Substitutions in a nanobody designed against a Cro/CI family regulator

The target is a Cro/CI family transcriptional regulator from Comamonadaceae, possibly a single domain of it: MKHEKIISDLGGVSEVARLCEVTPQAVSQWTGVNPENGEKREIPKARLMYLKAIRPDVFATTTASIDAEKAAA

The starting binder is a 121-residue nanobody (VHH): QVQLVESGGGLVQAGGSLRLSCAASGFTSSRLAFWWYRQAPGKEREWVAAISSSGGRTWYADSVKGRFTISRDNAKNTVYLQMNSLKPEDTAVYYCNVIEIGPSPDAYEYWGQGTQVTVSA

Computed backbone of the complex, before any changes:
């Protein structure tokens, strides 16, 4: 799954920050790579589910890659 | 405790209809968004339909658009999937997925155990 694409489809870092009531800097840290372990960063689960619930249009059209994320829960 | 109970699955001939239900109970929030997914044998789970927490907006996968209708009964916390003009390729286990919107901006995801739909040629 590409959380960077989800952020872009939602309107970018600033819009996601507004929707989730966090700073744009916090949203920027949901992407990229964690320098301590080399793992890709992701949108926190509770925030991802919130975004899915308020913008189903983005998640319905962004597709089957979201299903793999939900199955891990 | 939270429960999601899917029902209404079964065996139906191609061209037939079925109505699936997903009854939600045990949630502390009244703001629930509902999704239907399905998984055919040997395939990955795929999205089918969604309905907003308000019930004012619905969305469908292209493969079911015009044939399936998602709806909800807020008094019963139940969502439905009316499936018309069924095809053998609709054969799958159908899953209810609920997102409970908690205090903004938190939400939590729940899955039902699924109900089998089999469409014979």

The site is mostly helical, centered on target residues Lys45 to Phe59, with Cys20, Glu21 and Ala60 alongside. The binder approaches it with all three CDRs and some framework residues. Numbering is sequential along each chain and follows no antibody scheme.

All structures and outcomes here are model predictions, and none comes from an experiment. Each variant is built on and compared with the current lead, which is initially the starting design.

1. Glu109Ile, in CDR3, is expected to reduce affinity. The glutamate lies against target Met49 and forms a salt bridge with target Lys52. Isoleucine could offer hydrophobic contact but cannot pair with a charge, which may be why the model finds no reliable binding mode.

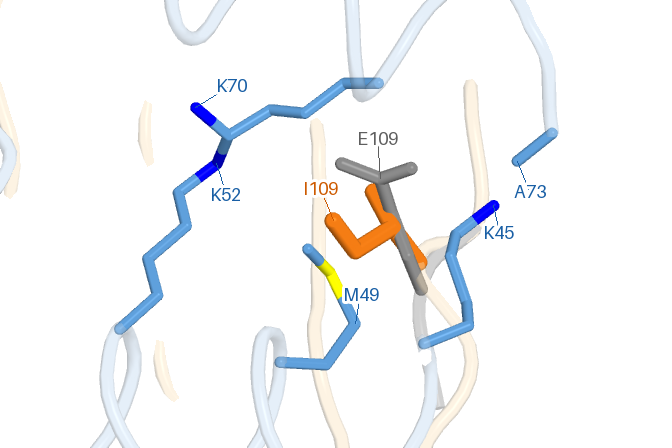
Glu109Ile overlaid on the lead's pose near target Lys45, Met49 and Lys52, with the old side chain gray, the new one orange and target residues blue. Here and below, any dashes link polar atoms that lie close in one sampled model; the text goes by what most predictions agree on, which may be fewer bonds.

2. With Glu109Phe, predicted binding is much weaker, and the complex is no longer modelled with confidence. Phenylalanine also gives up the salt bridge to target Lys52, and its rigid ring may be hard to accommodate beside target Met49.

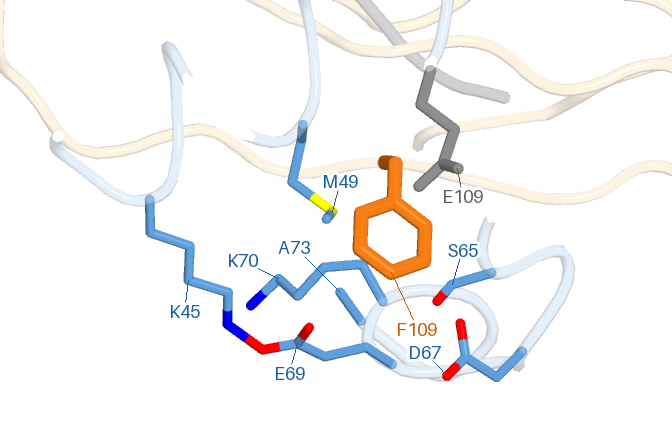
Glu109Phe with target Lys45, Met49 and Asp67.

3. Trp35Tyr, in CDR1, gives a poorer predicted binder. Tryptophan spans target Lys52, Pro56 and Phe59. Tyrosine keeps the first two and hydrogen bonds to the Lys52 backbone, but loses Phe59 as the binder repositions. The broad indole surface seems to be worth more than the added hydrogen bond.

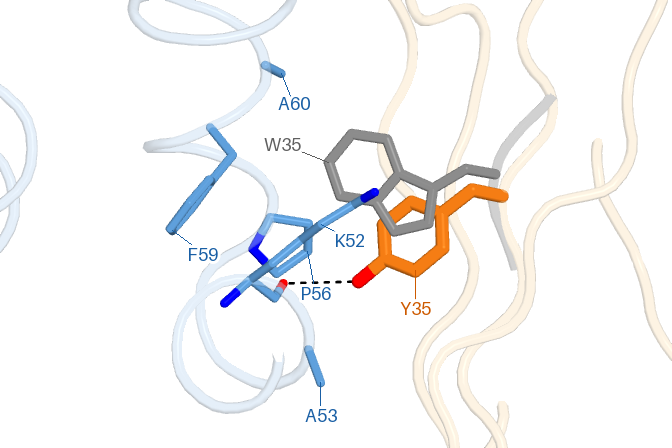
Trp35Tyr with target Lys52, Pro56 and Phe59.

4. Glu109Lys is expected to be a much weaker binder. It puts a positive charge where the glutamate pairs with target Lys52, so attraction plausibly turns into repulsion. No dependable complex emerges to confirm this.

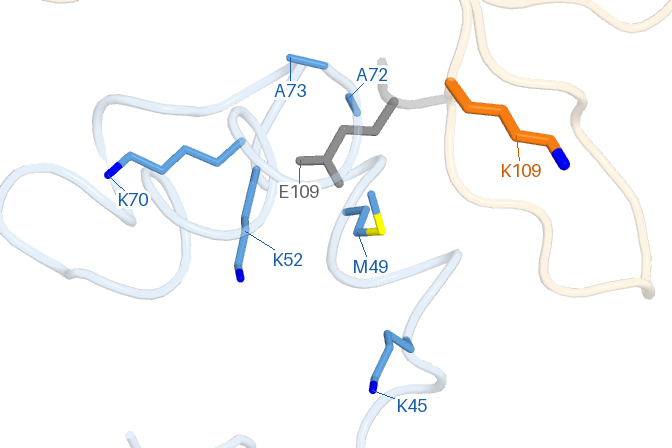
Glu109Lys with target Lys45, Met49 and Lys52.

5. Ala33Leu, in CDR1, is expected to reduce affinity. The binder's alanine sits against target Ala53, and two methyl side chains allow a very close approach. Leucine probably needs more room, though its placement is too uncertain to show a clash.

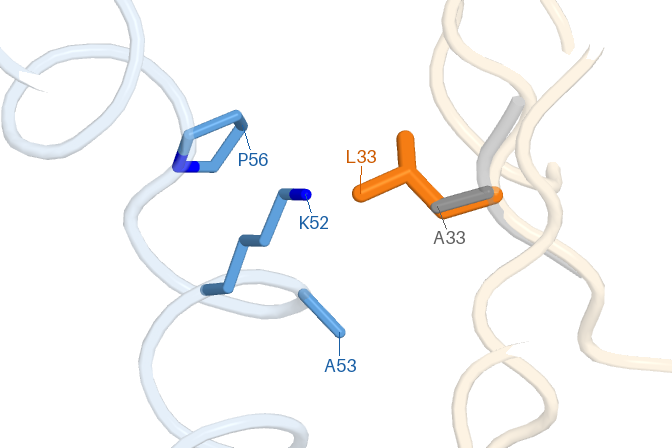
Ala33Leu with target Lys52, Ala53 and Pro56.

6. Ser104Glu, in CDR3, leaves predicted binding about the same. Serine hydrogen bonds to target Glu21 and Tyr50 and rests against the latter. Glutamate only grazes Tyr50 in an altered pose, so those hydrogen bonds appear dispensable. The lead keeps its serine.

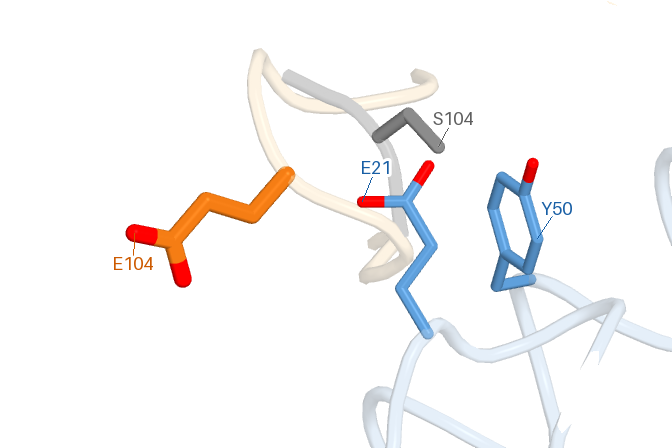
Ser104Glu with target Glu21 and Tyr50.

7. Ser104Leu is a poorer predicted binder. Leucine retains contact with target Tyr50 without the hydrogen bonds, and the binder moves so that its own Ala50 meets target Pro56. Glutamate loses the same bonds at no apparent cost, so they are an unlikely explanation. This position may simply prefer a polar residue.

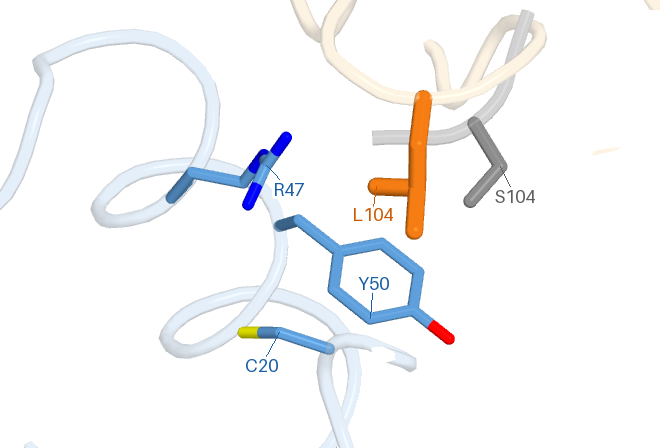
Ser104Leu with target Cys20, Arg47 and Tyr50, the earlier binder overlaid on the new pose.

8. Predicted binding is weaker with Glu109Ala, and the docking becomes uncertain. Alanine is too small to crowd anything, so this points to the loss of what glutamate provides: charge pairing with target Lys52 and contact with target Met49.

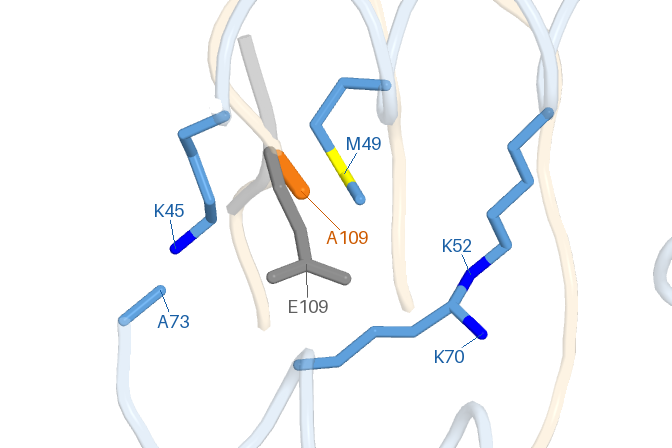
Glu109Ala overlaid on the lead's pose near target Met49 and Lys52.

9. Glu109Tyr is expected to reduce affinity sharply, again without a credible complex. A hydroxyl evidently cannot stand in for the carboxylate facing target Lys52. Every replacement here removes the negative charge, and the aromatic and positive ones do worst, suggesting that bulk or repulsion adds to the cost.

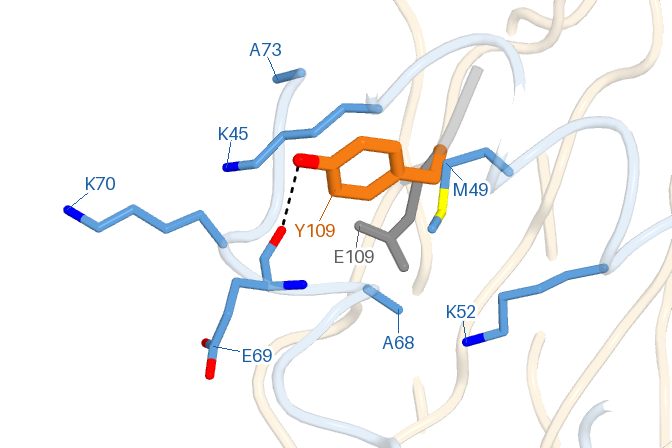
Glu109Tyr with target Lys45, Met49 and Lys52.

10. Asn97Gln, at the base of CDR3, is expected to enhance affinity and becomes the current lead. Both amides hydrogen bond to target Lys52, but glutamine is one methylene longer. The binder resettles, and its Glu109 trades the salt bridge with Lys52 for one with target Lys45, which it also lies against. The extra reach may let the binder engage the two lysines separately.

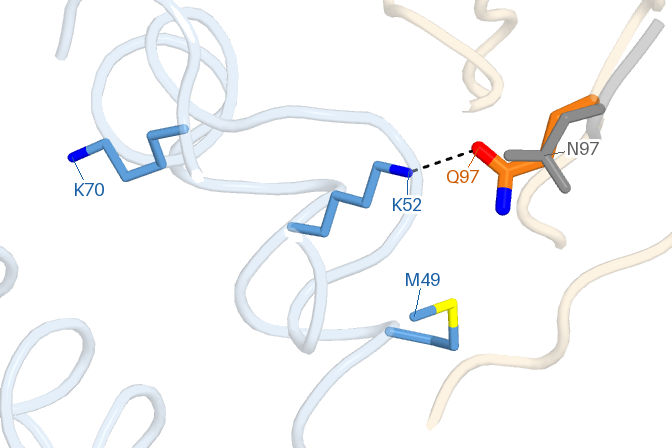
Asn97Gln with target Met49 and Lys52.

11. Pro105Gly, in CDR3, gives a much poorer predicted binder. Proline nestles against target Cys20, Glu21 and Tyr50, whereas glycine only brushes target Ala46, Arg47 and Tyr50 from a displaced pose. Removing the side chain probably leaves this patch uncovered, and it may loosen the loop too.

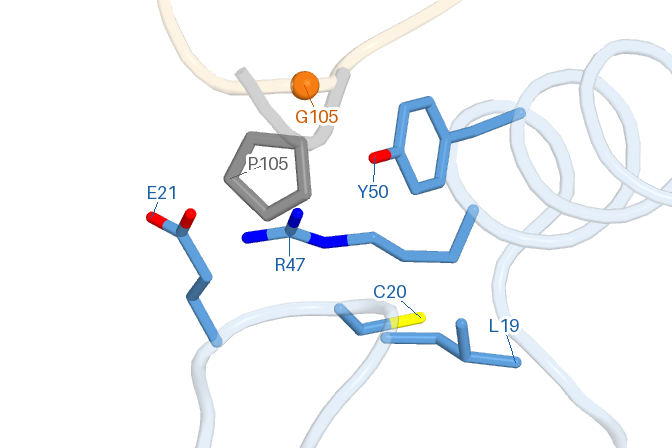
Pro105Gly with target Cys20, Glu21, Arg47 and Tyr50.

12. With Ile99Thr, also in CDR3, predicted binding is far weaker. Isoleucine sits among target Met49, Lys52 and Ala53, at the heart of the site. Threonine is similarly branched but smaller and polar, so it likely fills this space poorly. The model cannot settle on a complex.

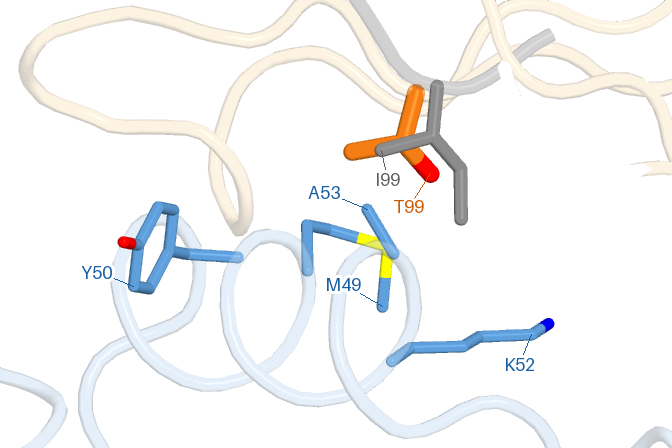
Ile99Thr overlaid on the lead's pose near target Met49, Lys52 and Ala53.

13. Ala107Phe, in CDR3, is expected to be a much weaker binder. Alanine tucks against target Met49 and Tyr50 while its backbone hydrogen bonds to that of target Ala46. Such a close approach probably leaves no space for a phenyl ring, although there is no trustworthy structure to check.

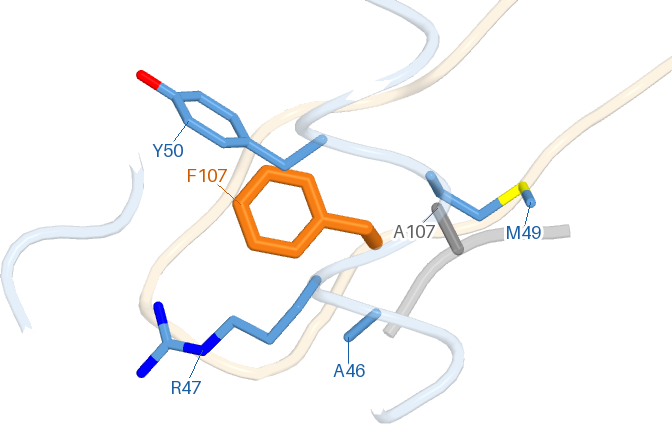
Ala107Phe with target Ala46, Met49 and Tyr50.

14. Ile101Arg, in CDR3, is expected to reduce affinity. Isoleucine covers target Tyr50 and Ala53, but arginine finds no lasting partner. As the binder moves, its Ile99 loses target Ala53 and its Pro105 loses target Cys20 and Tyr50. A long, charged side chain seems ill suited to this nonpolar patch and may unseat its neighbors.

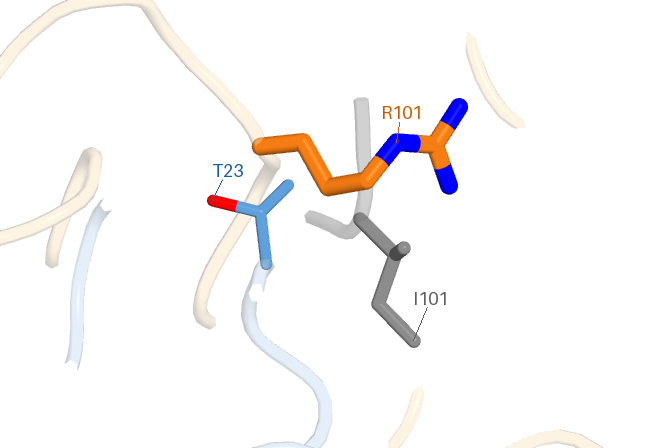
Ile101Arg with target Thr23, the earlier binder overlaid on the new pose.

15. Trp35Lys and Ile101Met together give a much poorer predicted binder, with no reliable docking. In the lead, Trp35 covers target Lys52, Pro56, Phe59 and Ala60, and Ile101 covers target Tyr50 and Ala53. Lysine removes the indole and could repel Lys52, while methionine stays hydrophobic but is more flexible. Neither is tested alone, so their effects cannot be separated.

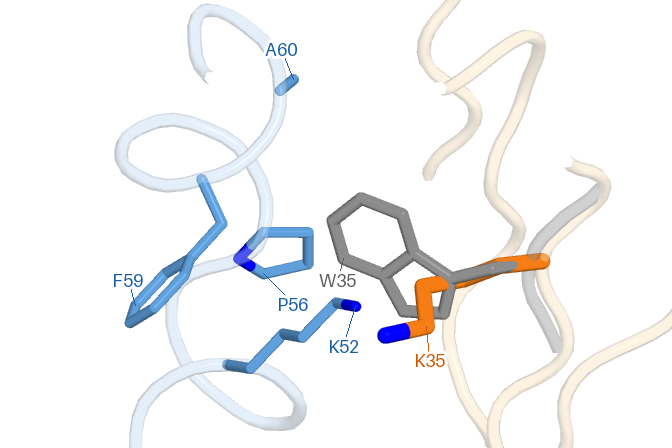
Trp35Lys overlaid on the lead's pose near target Lys52, Pro56, Phe59 and Ala60.

16. Asp106Lys, in CDR3, is expected to enhance affinity and becomes the current lead. Aspartate touches target Ala46 and forms a salt bridge with target Arg47. Lysine lies along both but brings a positive charge close to the arginine, and binder Glu109 no longer rests against target Lys45. The longer aliphatic chain may help, but the contacts do not really explain the gain.

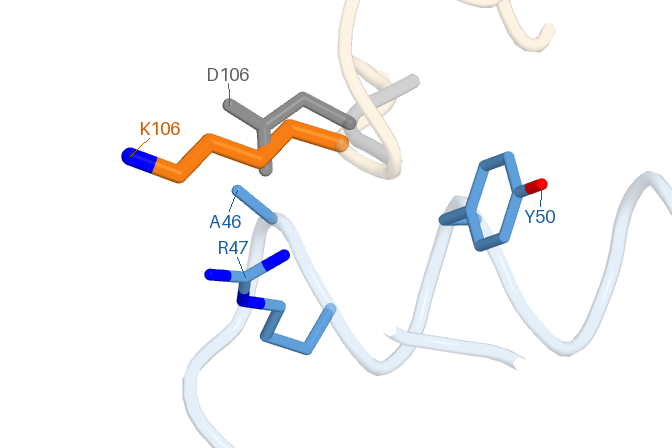
Asp106Lys with target Ala46, Arg47 and Tyr50.

17. With Ala33Ser and Pro105Tyr together, predicted binding is stronger, and both are carried forward. Serine makes only marginal contact with target Ala53, less than alanine does. Tyrosine keeps proline's contacts with target Cys20, Glu21 and Tyr50, along with the backbone hydrogen bond to target Arg47. The backbone of binder Ser104 now bonds to Arg47 too. The larger ring may cover the patch better, but neither substitution can be credited alone.

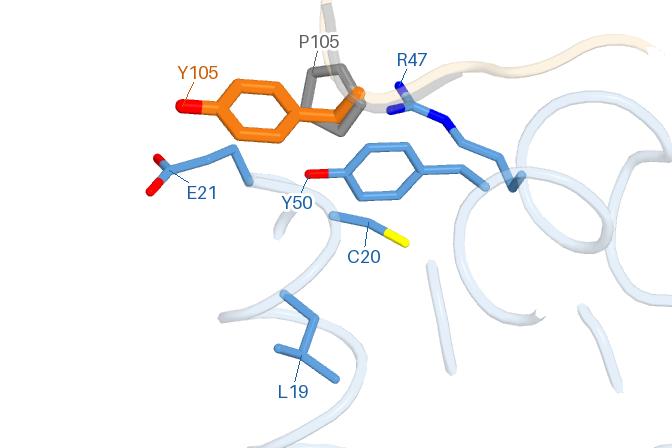
Pro105Tyr with target Cys20, Glu21, Arg47 and Tyr50.

The best design overall carries Ala33Ser, Asn97Gln, Pro105Tyr and Asp106Lys. It is expected to be a much stronger binder than the starting design, and its interface is modelled with confidence.

Final sequence: QVQLVESGGGLVQAGGSLRLSCAASGFTSSRLSFWWYRQAPGKEREWVAAISSSGGRTWYADSVKGRFTISRDNAKNTVYLQMNSLKPEDTAVYYCQVIEIGPSYKAYEYWGQGTQVTVSA

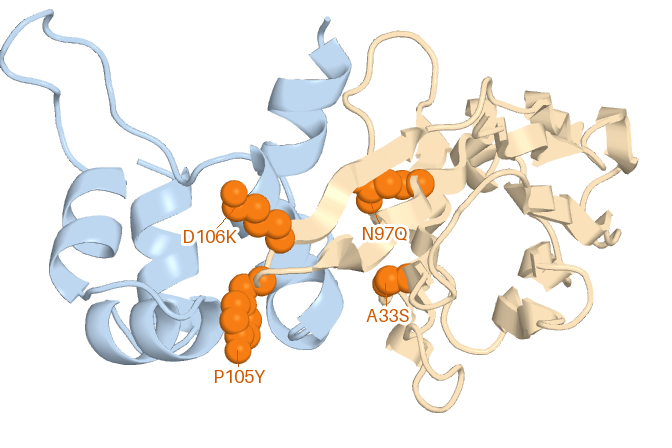
The final complex, with the target pale blue, the binder pale orange and the side chains that differ from the start as orange spheres.

For this target, the predictions favor hydrophobic cover along the stretch from Met49 to Ala60. That means the large ring of binder Trp35 over target Pro56 and Phe59, and the nonpolar branches of binder Ile99 and Ile101 over target Met49, Tyr50 and Ala53. Binder Trp47 and Trp59 extend the cover toward target Ala60, though neither is varied. Binder position 105 appears to need a side chain against target Cys20, Glu21 and Tyr50, with proline and tyrosine both serving.

The target's lysines call for polar partners: binder Gln97 and Tyr37 hydrogen bond to Lys52, and binder Glu109 pairs with Lys45. Not every salt bridge is needed, since lysine is preferred to aspartate at binder position 106, even beside target Arg47.

On the binder, the predictions favor small residues at 33 and 107 and a polar one at 104. They argue against bulk at the two tight positions, a smaller ring at 35, threonine at 99, arginine at 101, glycine at 105, and removing the negative charge at 109.